Biochemist: The target is the VPS37 C-terminal domain of Saccharomyces cerevisiae protein SRN2: SKYVASWQDYHSEFSKKYGDIALKKKLEQNTKKLDEESSQLETTTRSIDSADDLDQFIKNYLDIRTQYHLRREKLATWDKQGNLKY

The starting design is a 79-residue minibinder: MSEAERLLAEFEEALKELRAAVDGFPPDDPNVFNIKRKMEVLEIIYNELANSDPSKKIPLLKAGISLTYSLIKQIKALN

The predicted pose of the binder on its target:
Amino acid sequence: SKYVASWQDYHSEFSKKYGDIALKKKLEQNTKKLDEESSQLETTTRSIDSADDLDQFIKNYLDIRTQYHLRREKLATWDKQGNLKY
Amino acid sequence: MSEAERLLAEFEEALKELRAAVDGFPPDDPNVFNIKRKMEVLEIIYNELANSDPSKKIPLLKAGISLTYSLIKQIKALN
């Protein structure tokens, strides 16, 4: 009936809004975790004693920083588009 | 001059040479993109060593110098 359809429409809108908030929070947590991981890699340079090991460290560090920046850009786009304006 | 001070000076001079070589390419040239990113991390490592006690990290200084020279060789091969 129309009343049942109205309840499903309300629940769908609420579930979409809740999902967007949860996704943004997961992106923020991932961004913070990646920044912490890159900082931990910076502290491990004390054991590096060859150009090959340093090159590998730099490749790993840049990969983590690339993932961090991509997630920061997604978060900035999310805020700019106003999908979760509160 | 101590070994750490000599190595810091060599690292600095190698990084200046690398930066000059990178700056000889357009800013967004994809052929030097990865070399430029590695150079920027090496510059961070140099600054951390210059602002700390580098005598405790001689192997890292030597590794940084060697990698910087390797990157200079790679970018000169692009010409």
């Amino acid at each position: 009936s129309k009343y049942v359809a109205s309840w499903q429409d309300y629940h769908s809108e609420f579930s979409k809004k809740y999902g967007d908030i949860a996704l943004k929070k997961k992106l923020e947590q991932n961004t913070k975790k990646l920044d912490e991981e890159s900082s931990q890699l910076e502290t491990t340079t004390r054991s590096i004693d060859s150009a090959d090991d340093l090159d590998q460290f730099i490749k790993n560090y840049l990969d983590i920083r690339t993932q961090y920046h991509l997630r920061r850009e997604k978060l900035a786009t999310w805020d700019k588009q106003g999908n979760l304006k509160y | 001059m101590s070994e750490a001070e000599r190595l810091l000076a060599e690292f600095e001079e190698a990084l200046k040479e690398l930066r000059a070589a990178v700056d000889g390419f357009p800013p967004d040239d994809p052929n030097v993109f990865n070399i430029k990113r590695k150079m920027e991390v090496l510059e961070i490592i140099y600054n951390e060593l210059a602002n700390s006690d580098p005598s405790k990290k001689i192997p890292l200084l030597k590794a940084g110098i060697s990698l910087t020279y390797s990157l200079i060789k790679q970018i000169k091969a692009l010409n």

Structural biologist: All structures and binding outcomes here are computed, not measured.

Biochemist: What does R37Y+K57Q+A63N do to the binder?

Structural biologist: The start has no reliable pose, so its contacts are unknown. This candidate is predicted to bind worse. It cannot be placed either, leaving the cause unclear.

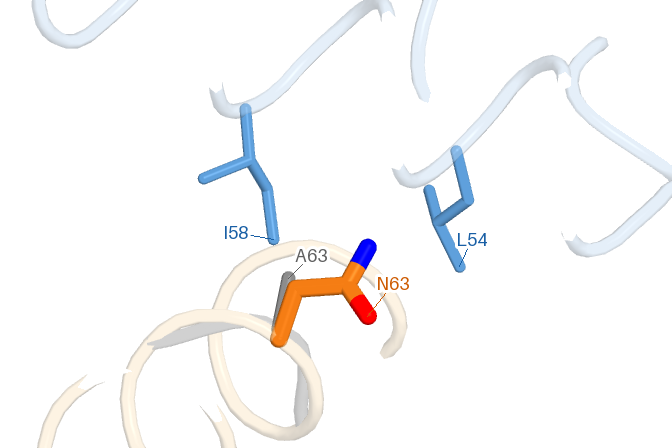
A63N near target L54 and I58, with the old binder overlaid on the new pose, the old side chain gray, the new orange and target residues blue. Here and below, any dashes link polar atoms that lie close in one sampled model; the text goes by what most predictions agree on, which may be fewer bonds.

Biochemist: And R37M+A63H, in helices 2 and 3?

Structural biologist: Predicted binding is about the same, still without a trustworthy pose. The start remains the parent sequence.

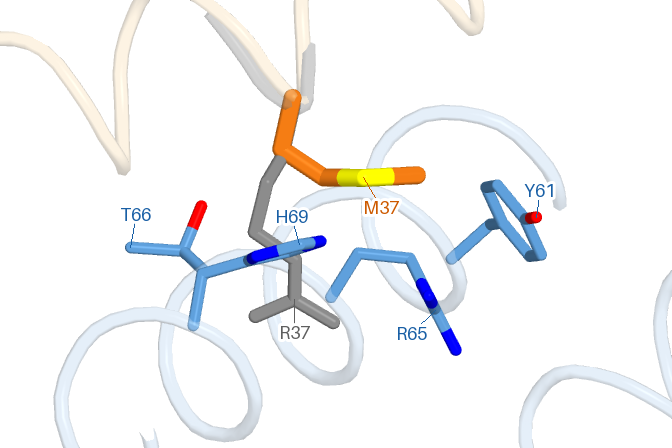
R37M overlaid near target Y61, R65, T66 and H69.

Biochemist: What about R37T alone?

Structural biologist: It underperforms in silico, with no dependable contacts to explain why.

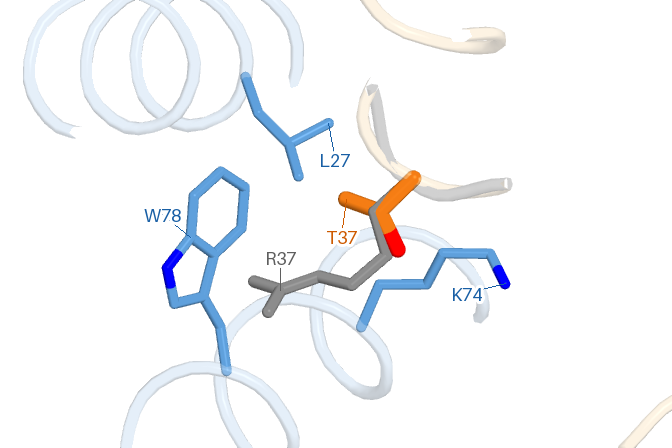
R37T overlaid near target L27, K74 and W78.

Biochemist: How does F33L+R37F+L67R fare?

Structural biologist: Predicted binding is far stronger, and this becomes the parent sequence. On helix 2, L33 rests against target H69, while F37 lies against target L62, R65 and H69. On helix 3, R67 forms a salt bridge with target D55. A phenyl ring plausibly suits the patch around target R65 better than another positive charge, but the three swaps share the credit.

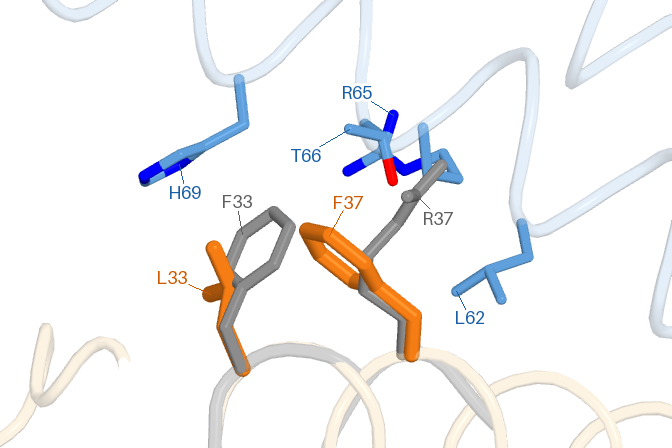
R37F and F33L overlaid near target L62, R65, T66 and H69.

Biochemist: What happens with N34E+V41A in helix 2?

Structural biologist: Binder N34 touches target L62, and V41 meets target F57, I58 and Y61. The candidate is predicted to bind better, and both swaps are carried forward. The new residues keep those partners, while binder F37, E40 and L42 gain contacts with target T66, Y61 and I58, respectively. The smaller alanine may let the helix settle closer, though its effect is not isolated.

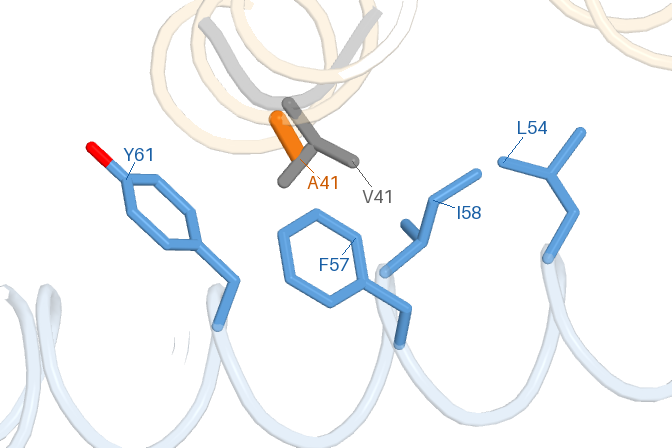
V41A with target L54, F57, I58 and Y61.

Biochemist: And D28S+L60V?

Structural biologist: Binder D28, in a loop, contacts target H69, and L60, in helix 3, contacts target I48 and L54. Predicted binding hardly changes, so neither swap is kept. S28 only grazes H69, and V60 meets target I48, D49 and S50, perhaps trading one set of contacts for a comparable one.

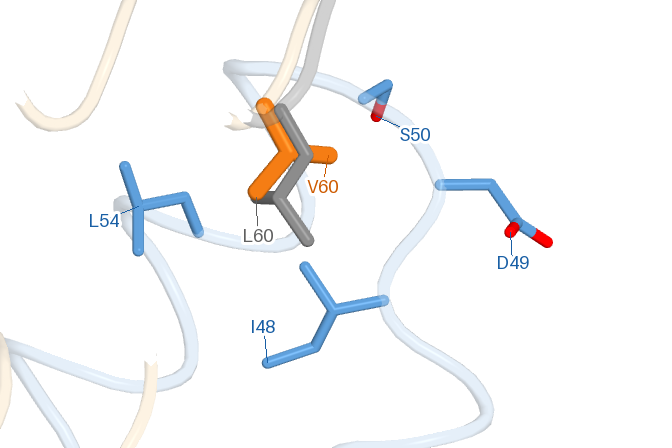
L60V with target I48, D49, S50 and L54.

Biochemist: What about F37N+G64V?

Structural biologist: Binder F37 lies against target L62, R65, T66 and H69, while G64, in helix 3, skims target L54. The predicted effect is negative. The pose changes, and neither new residue holds a contact. Losing the ring or adding bulk at position 64 could be responsible.

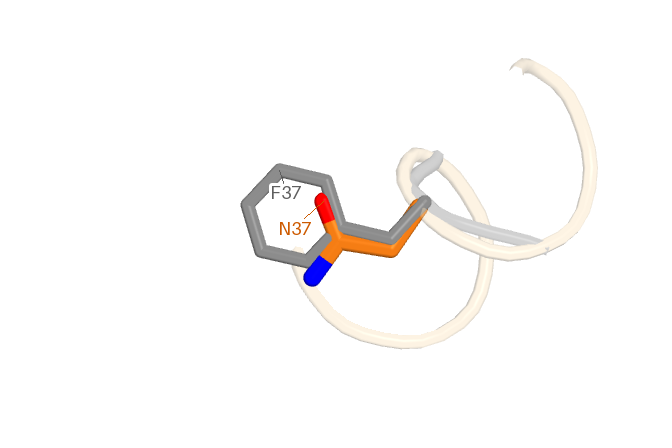
F37N overlaid, with no target residue near enough to draw.

Biochemist: How about E34M+R67N?

Structural biologist: Binder E34 touches target L62, and R67 pairs with target D55. The candidate ties with the parent sequence in silico. M34 keeps the L62 contact, joined by binder K38, while N67 merely brushes target L54, D55 and I58. The salt bridge looks dispensable, unless the other swap compensates.

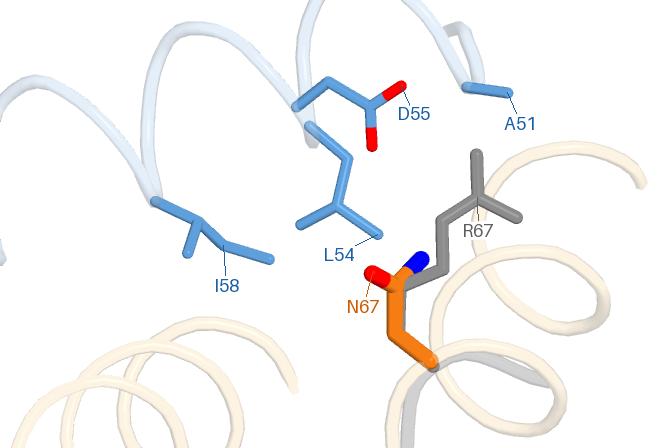
R67N with target A51, L54, D55 and I58.

Biochemist: And F37E on its own?

Structural biologist: This replaces the ring lying on target L62, R65, T66 and H69, and the candidate is expected to be a far weaker binder. The pose shifts, and E37 finds no lasting partner. The patch seems to favor a broad, largely nonpolar surface over a carboxylate, despite the positive charge of R65.

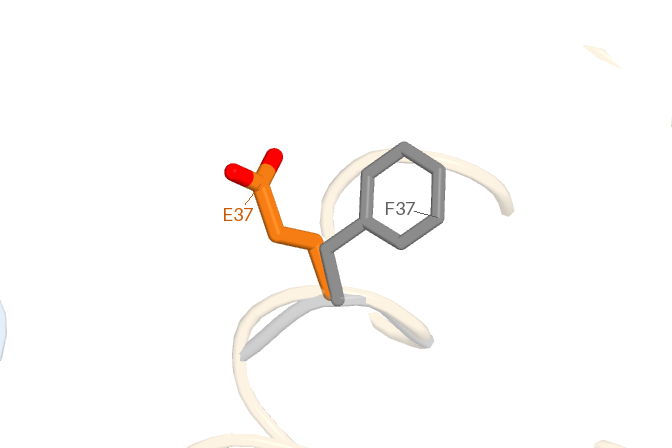
F37E overlaid, with no target residue near enough to draw.

Biochemist: What does A9K+S52T do?

Structural biologist: Neither binder A9, in helix 1, nor S52, in a loop, consistently touches the target. The predicted effect is neutral. Their replacements also stay off the interface, which probably explains it.

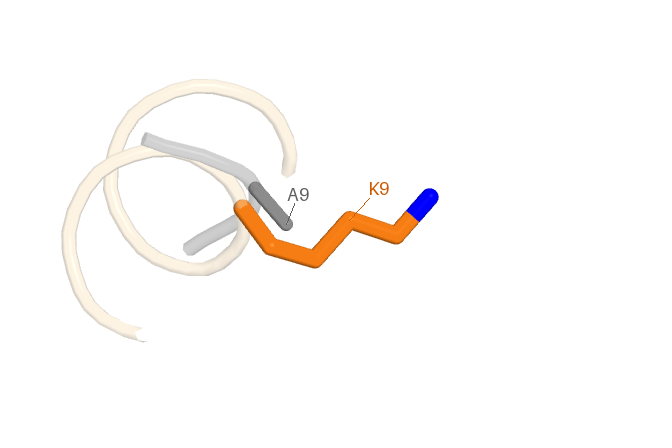
A9K, with no target residue near enough to draw.

Biochemist: And L33N+K57L?

Structural biologist: Binder L33 touches target H69. K57, in a binder loop, hydrogen-bonds to the backbone of target R46 and I48 and forms a salt bridge with D49. Predicted binding is far weaker, and no reliable pose remains. Asparagine offers less nonpolar surface, and leucine cannot make lysine's polar bonds, so either or both may matter.

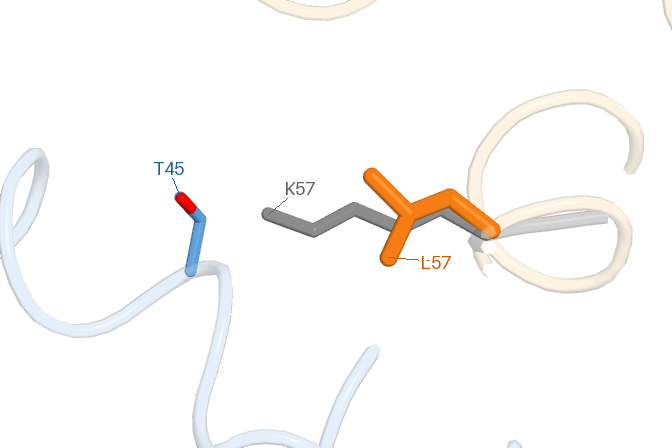
K57L overlaid near target T45.

Biochemist: What about K38S+A50K in helix 2?

Structural biologist: Binder K38 leans on target I58, while A50 has no regular partner. Predicted binding stays level. S38 only grazes target I58 and L62, and K50 remains clear of the interface, suggesting that the long side chain at 38 adds little.

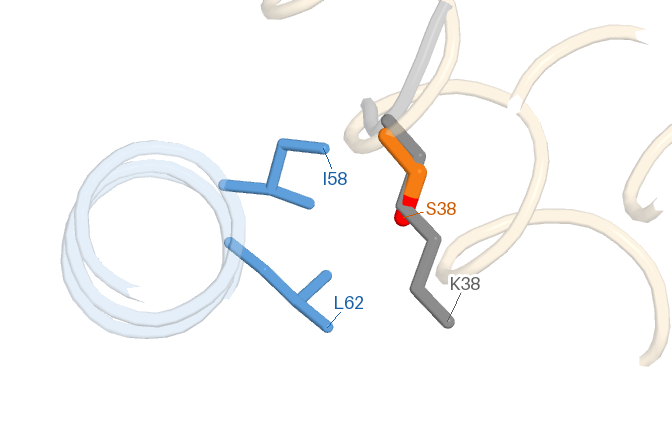
K38S with target I58 and L62.

Biochemist: How does E3K+F37Y+E48Y do?

Structural biologist: Binder E3 is off the interface, F37 covers its usual patch, and E48, in helix 2, touches target T45 and forms a salt bridge with R46. The candidate is predicted to bind about equally well. Y37 retains the patch and hydrogen-bonds to target H69. Y48 contacts T45 and R46 without the salt bridge, and K3 has no steady partner. Preserved packing may be what counts.

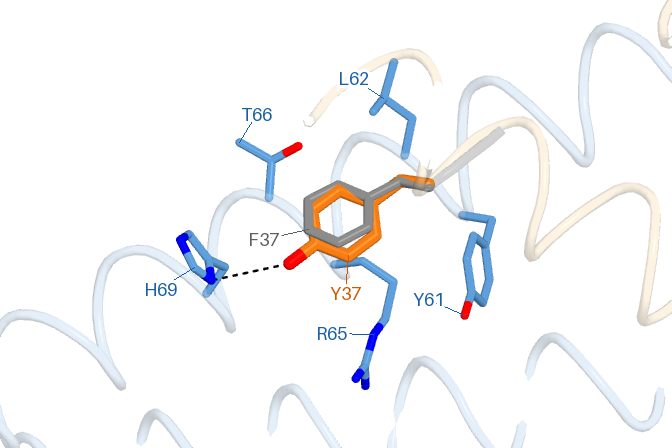
F37Y with target Y61, L62, R65, T66 and H69.

Biochemist: And E34K+F37Y?

Structural biologist: Both old residues touch target L62, with F37 also reaching R65, T66 and H69. There is no clear change in silico. K34 keeps L62, while Y37 keeps only L62 and R65. Position 34 appears to accept either charge, and tyrosine again seems a workable ring in this background.

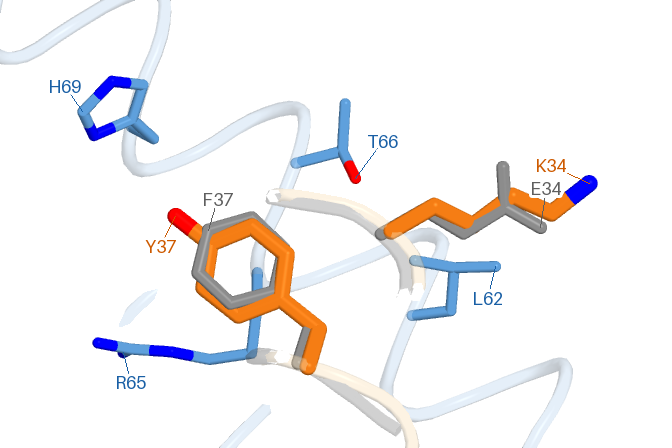
F37Y and E34K with target L62, R65, T66 and H69.

Biochemist: What does K57Y do?

Structural biologist: The lysine bonds to target D49 and the backbone of R46 and I48. Predicted binding is essentially unchanged. Y57 simply rests against D49, so those polar bonds seem replaceable. That casts suspicion on L33N in the earlier pair, although leucine at 57 need not behave like tyrosine.

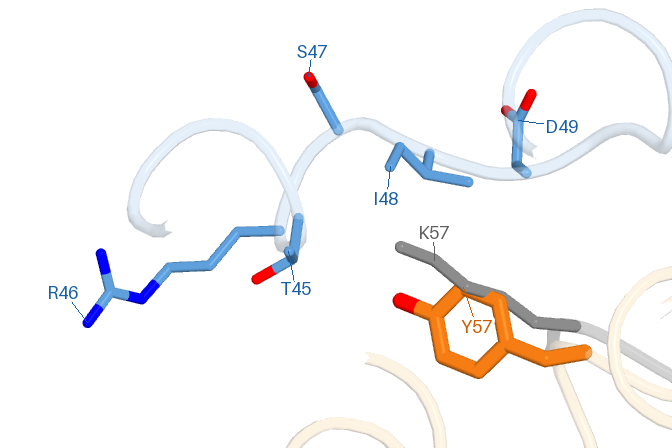
K57Y with target T45, R46, S47, I48 and D49.

Biochemist: And L33I?

Structural biologist: Binder L33 sits against target H69. The swap makes little predicted difference and is not kept. I33 only brushes H69, so close contact there appears optional, at least with a nonpolar side chain.

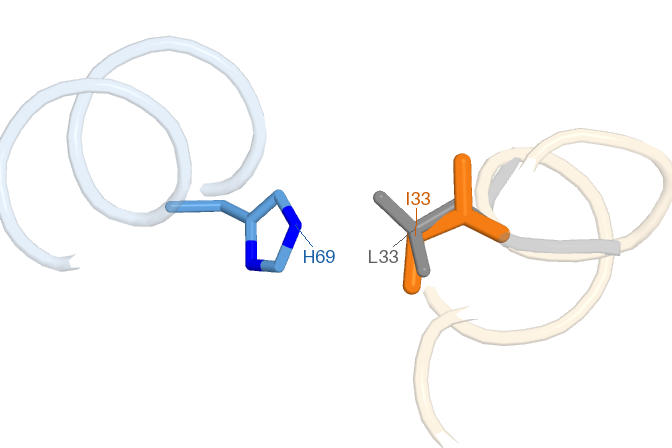
L33I with target H69.

Biochemist: What about E40G in helix 2?

Structural biologist: Binder E40 touches and hydrogen-bonds to target Y61, and forms a salt bridge with target R65. The candidate outperforms the parent sequence in silico and replaces it. G40 scarcely reaches Y61, while binder K38 gains contact with target L62. The contacts do not readily explain the gain. Perhaps confining and desolvating the glutamate costs more than its bonds repay.

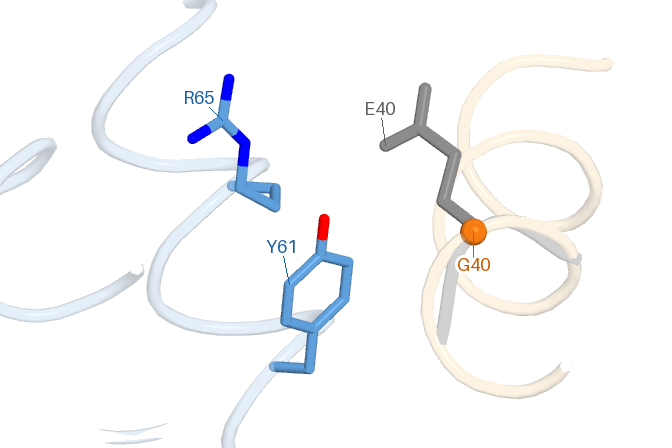
E40G with target Y61 and R65.

Biochemist: And N31E+G40E?

Structural biologist: Binder N31, in a loop, has no steady partner, and G40 skims target Y61. This is expected to be a weaker binder. E40 regains its bonds to target Y61 and R65, E31 stays off the interface, and binder E48 loses a hydrogen bond to target T45. That fits a penalty for glutamate at 40, though N31E may contribute.

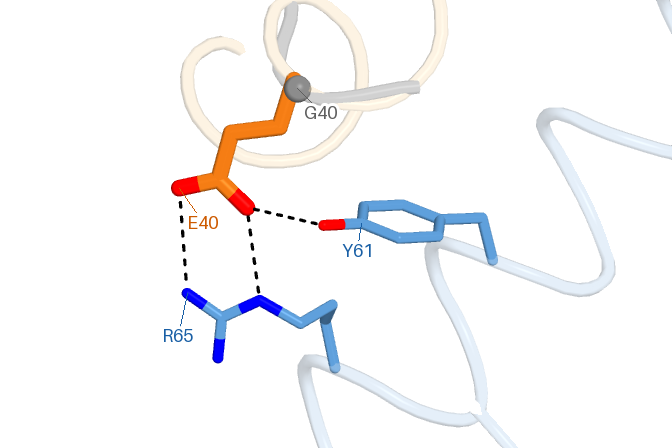
G40E with target Y61 and R65.

Biochemist: Which design is best overall?

Structural biologist: The one carrying F33L+N34E+R37F+E40G+V41A+L67R: MSEAERLLAEFEEALKELRAAVDGFPPDDPNVLEIKFKMGALEIIYNELANSDPSKKIPLLKAGISRTYSLIKQIKALN

It is predicted to bind far better than the start, with moderate confidence in the modelled interface.

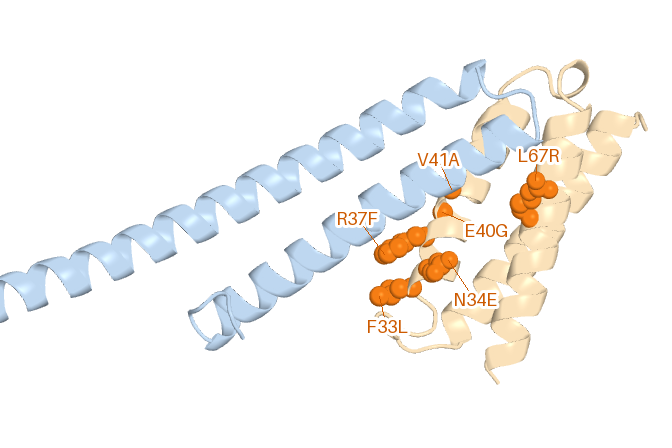
The final complex, with the target pale blue, the binder pale orange and side chains that differ from the start as orange spheres.

Biochemist: So what does this target want from a binder?

Structural biologist: The predictions favor a helix laid along its largely nonpolar face. Binder A41, L42, I44 and I45 together cover target I48, L54, F57, I58 and Y61, with binder L60 and A63 adding contacts from helix 3. The clearest preference is an aromatic ring at binder position 37, against target L62, R65, T66 and H69. Phenylalanine or tyrosine serves, though the first candidate shows that a ring does not guarantee a gain. Small residues are favored near target Y61: glycine at binder 40 and, less certainly, alanine at 41. Leucine or isoleucine suits position 33.

Around this core, binder E48 reaches target T45 and R46, K57 reaches the target loop at D49, and R67 pairs with target D55, but each can be replaced in some candidate at little predicted cost. The predictions argue against glutamate at binder 37 or 40 and, from combined swaps only, against asparagine at 33 or 37. Overall, they favor nonpolar fit over extra salt bridges.